Scientist: How does the starting nanobody sit on its target, a Brix domain-containing protein from a Candidatus Hydrothermarchaeota archaeon?

Target: MIVTTSRKPSQRTRSFCKRFARYIGAEYITRGKLSMKEILDMNSRIIYVTEFKGNPGRITIFDKGKEVLKINIKGVSLEYDKRKGYNRNRR

Starting binder: QVQLQESGGGLVQPGGSLRLSCAASGSTISGYDVGWYRQAPGKQREPVAISTASGKGFYAEPVKGRFTISRDNAQNKVYLQMNSLKPEDTAVYYCWLTDEDTDDTSWGQGTQVTVSS

Structure prediction before any mutation:
Amino acid sequence: MIVTTSRKPSQRTRSFCKRFARYIGAEYITRGKLSMKEILDMNSRIIYVTEFKGNPGRITIFDKGKEVLKINIKGVSLEYDKRKGYNRNRR
Amino acid sequence: QVQLQESGGGLVQPGGSLRLSCAASGSTISGYDVGWYRQAPGKQREPVAISTASGKGFYAEPVKGRFTISRDNAQNKVYLQMNSLKPEDTAVYYCWLTDEDTDDTSWGQGTQVTVSS
Repeated sequence: MIVTTSRKPSQRTRSFCKRFARYIGAEYITRGKLSMKEILDMNSRIIYVTEFKGNPGRITIFDKGKEVLKINIKGVSLEYDKRKGYNRNRR
Repeated sequence: QVQLQESGGGLVQPGGSLRLSCAASGSTISGYDVGWYRQAPGKQREPVAISTASGKGFYAEPVKGRFTISRDNAQNKVYLQMNSLKPEDTAVYYCWLTDEDTDDTSWGQGTQVTVSS
């Protein structure tokens, strides 16, 4: 099982994806110059994370090249290295 | 700056085997994704295999079960064992390394693999 991202993801998205991959026993692959078609050809199950305003916003799961699940995670609380500023910048 | 040098290409008959090597210098491959891609004349580059930082291998469908990627982090080398070669495997093969912090990809000058009778 592969976890990867949209191109040129933020550090927040990279950190989330690495931790998520570790938790579920998947492999994180740096997106780099790989296309999604190329990544889908390399493994039957792909977890694809796209961003919303520089944060993880959506998780899309592909199985055998077909989308099987989409999860919107916009507005999820940030659990990463900048957590020190988290508690009440507002909203 | 990472520098990558491929070797081990050549002419081989269909059904034959080759082992490609990639020597890295200027940076360690430890902690980075590394891989192989190929480019046949008149075609776009396509990835062949990826070795994740943990050493797990992933393969493009046309080469699954025939090719095996491996890495030696201590010697800073990446390998591609190519078995059951077919004429459609004819290409220049490039080793790559992806910088996790910048998403920049470094690749070498390539080694020619020709599969022909």

Colleague: The structures and binding outcomes here are all computed predictions rather than measurements. The binder's CDR2 covers target I2, E27, I29 and M42, while its acidic CDR3 meets target R14 and K18.

Scientist: The first step is E100→W. The glutamate forms a salt bridge with target K18 and a backbone hydrogen bond to R14. What happens?

Colleague: Predicted binding is weaker. Tryptophan rests against target K18 and Y28, apparently a poor trade for those polar bonds.

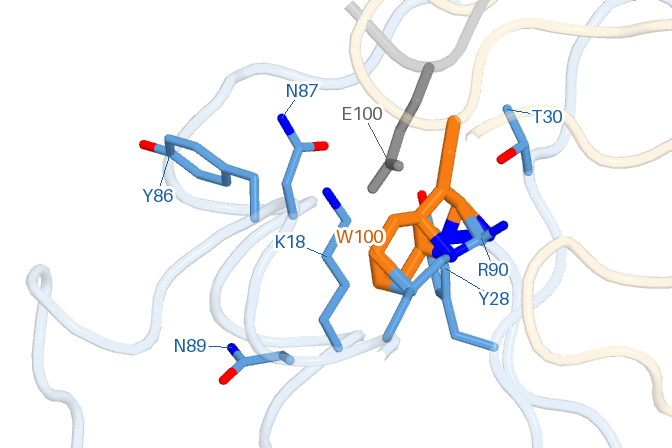
E100→W near target K18 and Y28, with the old side chain gray, the new one orange and target residues blue. Only one of the repeated predictions is pictured each time, with dashes for its possible hydrogen bonds; some don't hold up in repeat predictions, and the text doesn't count them.

Scientist: And T52→R/D103→E? T52 touches target E27 and I29; D103 contacts target K8 and pairs with R14.

Colleague: That comes out far behind in the prediction. No reliable pose emerges, so contacts cannot explain why.

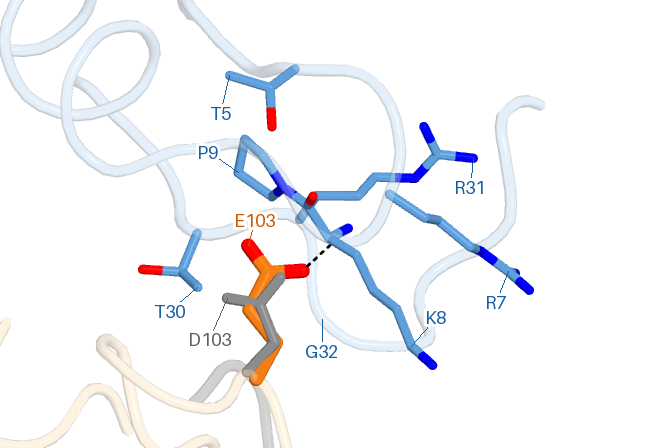
D103→E near target K8, P9 and T30.

Scientist: What about D99→K/T105→S? D99 has no steady partner, and T105 lies against target K33.

Colleague: Predicted binding is about the same, so the baseline stays. Neither new residue holds a contact, suggesting that T105's packing matters little.

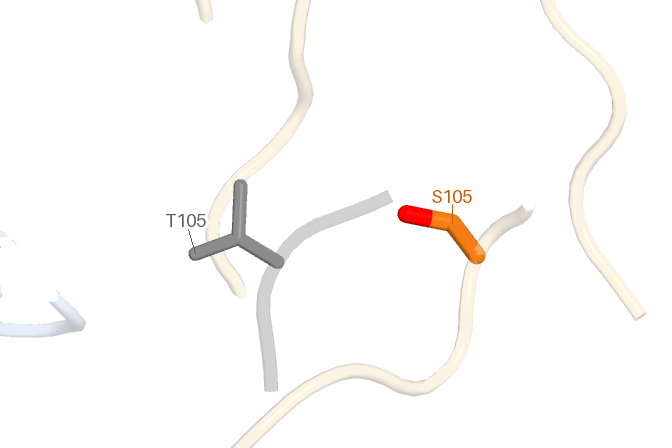
T105→S, with the old binder overlaid on the new pose and no target residue close enough to draw.

Scientist: Next is I50→V/D103→K. I50 touches target I29, L34 and M42, and D103 pairs with target R14.

Colleague: The pair falls behind in the prediction. Valine reaches only target M42, and lysine finds no lasting partner. Reduced packing or the reversed charge could be responsible.

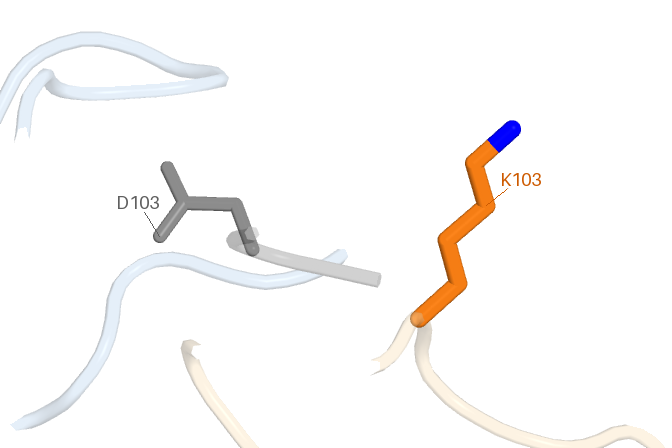
D103→K, with the old binder overlaid on the new pose and no target residue within drawing range.

Scientist: How about T52→S/D101→N? T52 hydrogen-bonds to target E27 and touches I29; D101 grazes target R14.

Colleague: Predicted binding is stronger, making this the baseline. Serine keeps the hydrogen bond, and asparagine brushes target Q11 and R14. Binder R45 now bonds to target E38 and the K33 backbone, which may explain the gain, though neither edit can be credited alone.

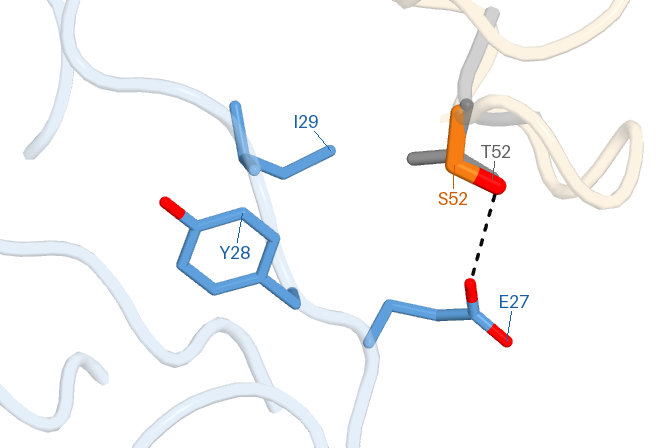
T52→S near target E27, Y28 and I29.

Scientist: Then G31→N/V34→A/N101→D? Binder G31 and V34 lack steady contacts, and N101 only skims target Q11 and R14.

Colleague: This comes out ahead in the prediction and becomes the baseline. N31 and A34 remain unengaged, while the restored aspartate makes a salt bridge with target K18 and a backbone hydrogen bond to R14. The CDR1 edits may help indirectly.

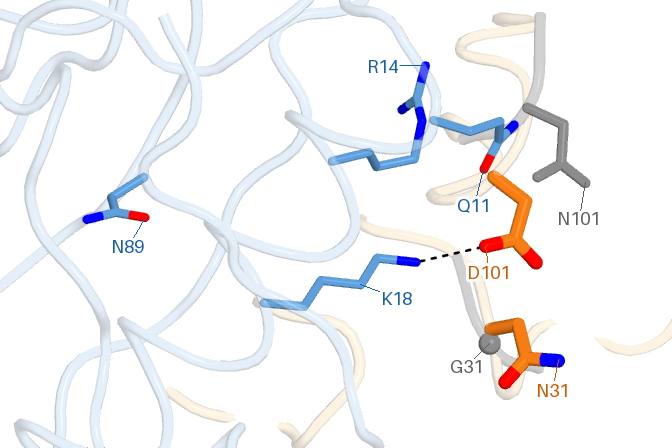
N101→D and G31→N, shown with target Q11, R14 and K18.

Scientist: What of K56→T/F58→N? Both old residues touch target E27, and F58 also covers target M1, I2, M42 and S44.

Colleague: Predicted binding weakens. Threonine loses contact, and binder S54 loses its bond to target E27. Asparagine touches target I2 and M42 and hydrogen-bonds to E27 and N43, but that may not replace a broad aromatic surface.

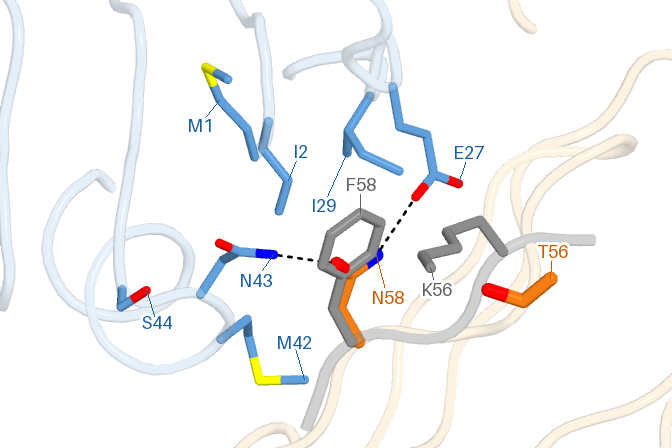
F58→N and K56→T near target I2, E27, M42 and N43.

Scientist: And Y59→I/T98→E? Y59 shares a backbone hydrogen bond with target N43, and T98 rests on target T30.

Colleague: Predicted binding is much weaker. The binder has no dependable placement, leaving the cause unclear.

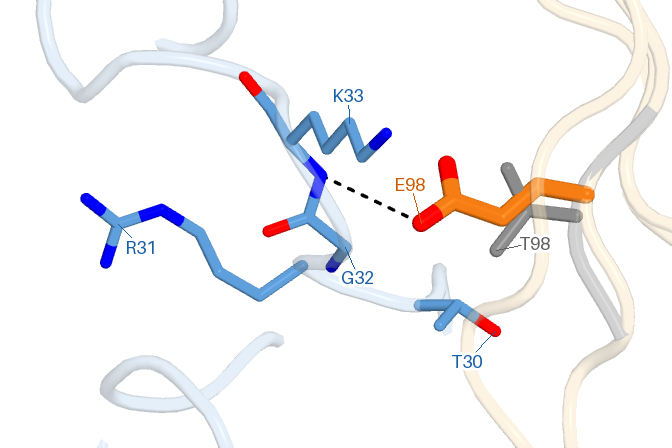
T98→E near target T30, R31, G32 and K33.

Scientist: What does E100→T do? At this point the glutamate has just its backbone hydrogen bond to target R14.

Colleague: It moves ahead in the prediction and joins the baseline. Threonine makes a backbone hydrogen bond to target K18 instead. With binder D101 already pairing with that lysine, a compact neutral neighbor may fit better than another acid.

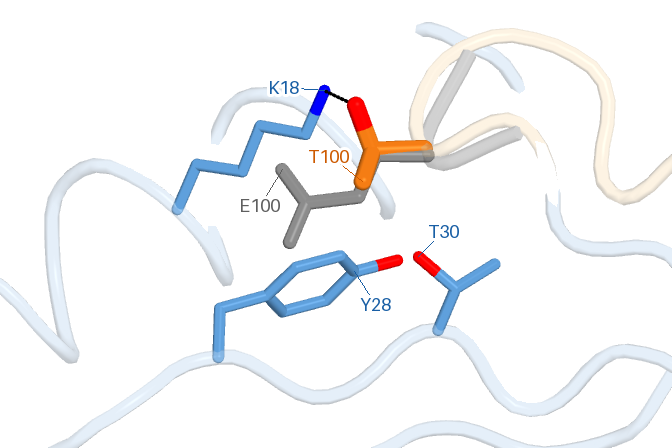
E100→T near target K18, Y28 and T30.

Scientist: And I50→Y, where isoleucine sits against target I29 and M42?

Colleague: The prediction puts it far behind. Tyrosine keeps both and adds target L34, but binder R45 loses its bond to target K33, and binder F58 leaves target N43. The bulky ring probably disturbs the surrounding fit.

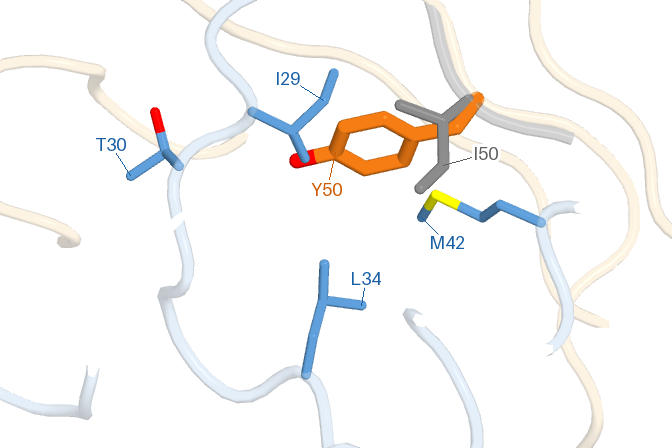
I50→Y near target I29, L34 and M42.

Scientist: Next comes D33→T/F58→Y/T100→E. D33 bonds to target T30, F58 covers the patch around target I29, and T100 bonds to target K18.

Colleague: Together they weaken predicted binding. T33 and Y58 retain the old partners, but E100 trades its bond for contact with target Y28. Binder R45 also releases target K33 and E38, and binder Y37 takes up the latter. These exchanges may be unfavorable, but no single edit can be blamed.

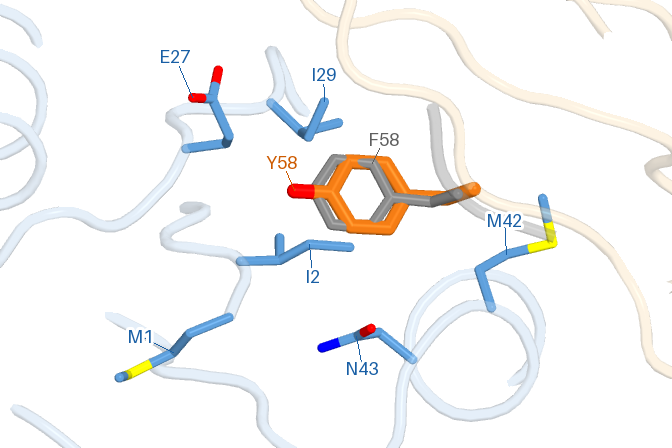
F58→Y near target I2, E27, I29 and M42.

Scientist: What about T105→D, where threonine leans on target K33?

Colleague: It comes out behind in the prediction. Aspartate keeps that contact and hydrogen-bonds to the lysine's backbone, while binder R45 loses its own bond there. The new bond may simply displace a useful one.

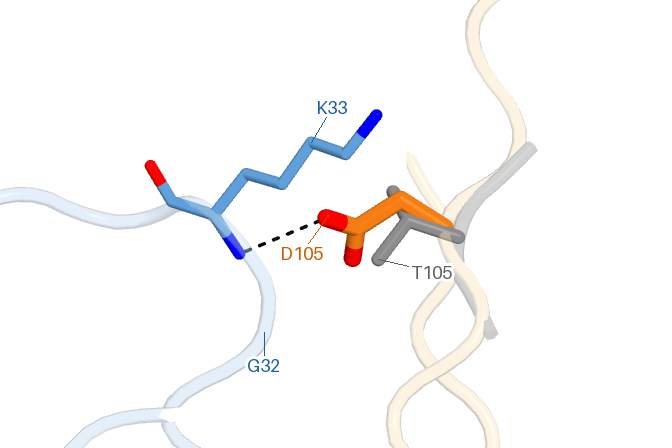
T105→D near target G32 and K33.

Scientist: And F58→N/Y59→V? F58 spans target I2, E27, I29, M42 and N43, while Y59 grazes target D41 and M42.

Colleague: Predicted binding is far weaker. Asparagine hydrogen-bonds to target M42 and N43, and valine hardly reaches the target. Binder I50 and S54 lose contacts too, suggesting that the phenylalanine ring helps seat CDR2.

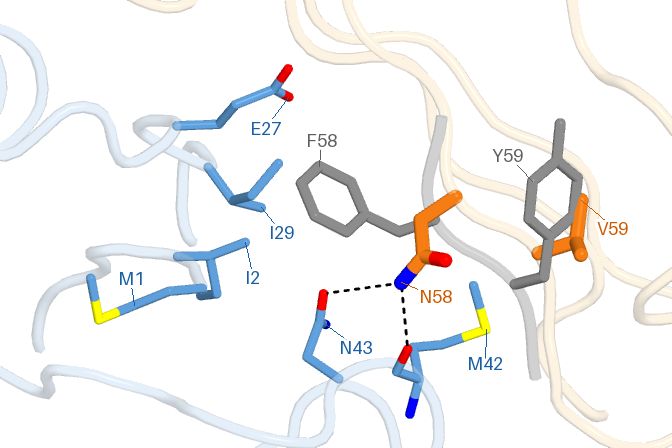
F58→N and Y59→V near target I29, M42 and N43.

Scientist: How does D99→S/D103→N fare? D99 brushes target T30, while D103 rests on it and pairs with target R14.

Colleague: It trails the baseline in the prediction. Serine still brushes target T30, and asparagine touches target P9 and T30. The salt bridges from binder positions 101 and 103 both vanish, which is the likely cost.

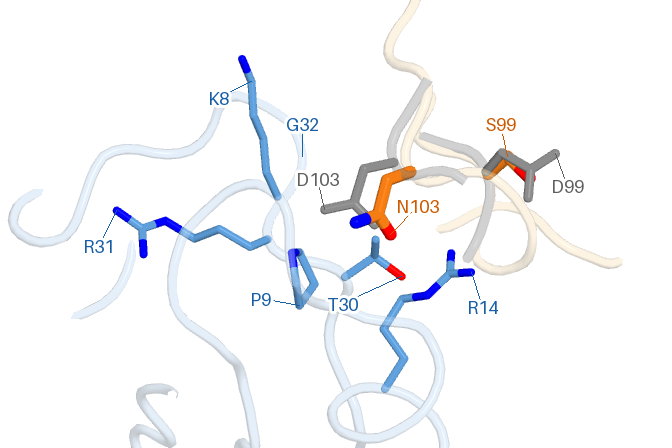
D103→N and D99→S near target P9, R14 and T30.

Scientist: Then I50→M/Y59→W/T100→W? I50 touches target I29 and M42, Y59 skims target D41 and M42, and T100 bonds to target K18.

Colleague: This step lands far behind in the prediction. Methionine keeps the same partners, W59 engages target N43, and W100 adds target Y28. However, binder F58 loses target I29 and N43, so the added bulk may unsettle existing packing.

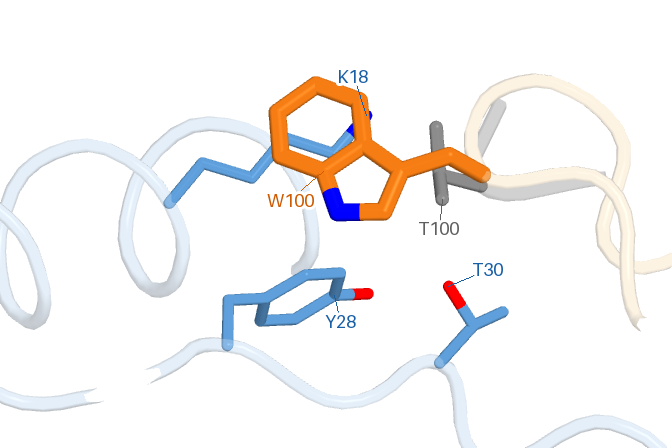
T100→W near target K18, Y28 and T30.

Scientist: What about D103→Y alone, replacing the aspartate that meets target R14 and T30?

Colleague: Predicted binding becomes much weaker. Tyrosine touches target P9, R14 and T30 and hydrogen-bonds to Y28, but cannot form the salt bridge. A short acid probably suits this spot better.

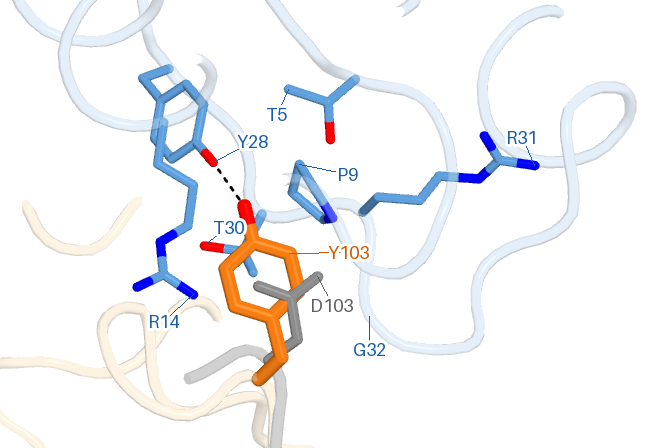
D103→Y near target P9, R14, Y28 and T30.

Scientist: And Y59→V/D101→S/D103→G? Y59 lightly touches target D41 and M42, and the aspartates pair with target K18 and R14.

Colleague: That falls behind in the prediction. V59 and S101 make backbone hydrogen bonds to target N43 and Q11, respectively, while glycine makes only faint contact. Losing both salt bridges plausibly explains it.

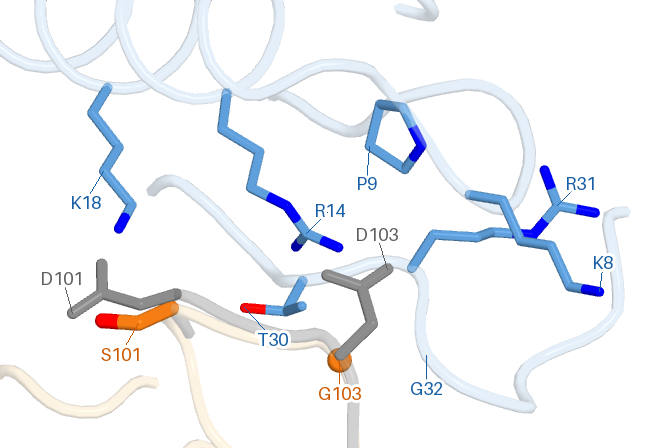
D103→G and D101→S near target R14, K18 and T30.

Scientist: Which design is best overall?

Colleague: The one carrying G31→N/V34→A/T52→S/E100→T, with D101 restored. Its predicted binding is far stronger than the start's, and its interface is modelled with confidence.

Final binder: QVQLQESGGGLVQPGGSLRLSCAASGSTISNYDAGWYRQAPGKQREPVAISSASGKGFYAEPVKGRFTISRDNAQNKVYLQMNSLKPEDTAVYYCWLTDTDTDDTSWGQGTQVTVSS

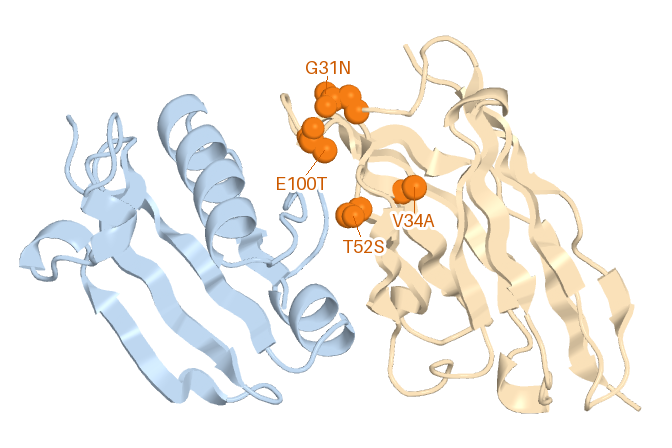
The final complex, with the target pale blue, the binder pale orange and side chains that differ from the start as orange spheres.

Scientist: So what does this target want from a binder?

Colleague: The predictions favor a closely fitted hydrophobic patch, with binder I50 and aromatic F58 over target I29 and M42, flanked by binder P47 and W96. They also favor short acids at binder 101 and 103, facing target K18 and R14, and a compact threonine at binder 100. Around these, binder S52 and S54 hydrogen-bond to target E27, binder D33 holds target T30, and binder R45 pairs with target E38.

They disfavor bulky rings at binder 50 or 100, an acid at 105, losing the ring at 58 and replacing D103, though some of that evidence comes from combined edits. Extra contacts tend not to help predicted binding when they come at the expense of this packing and charge pairing.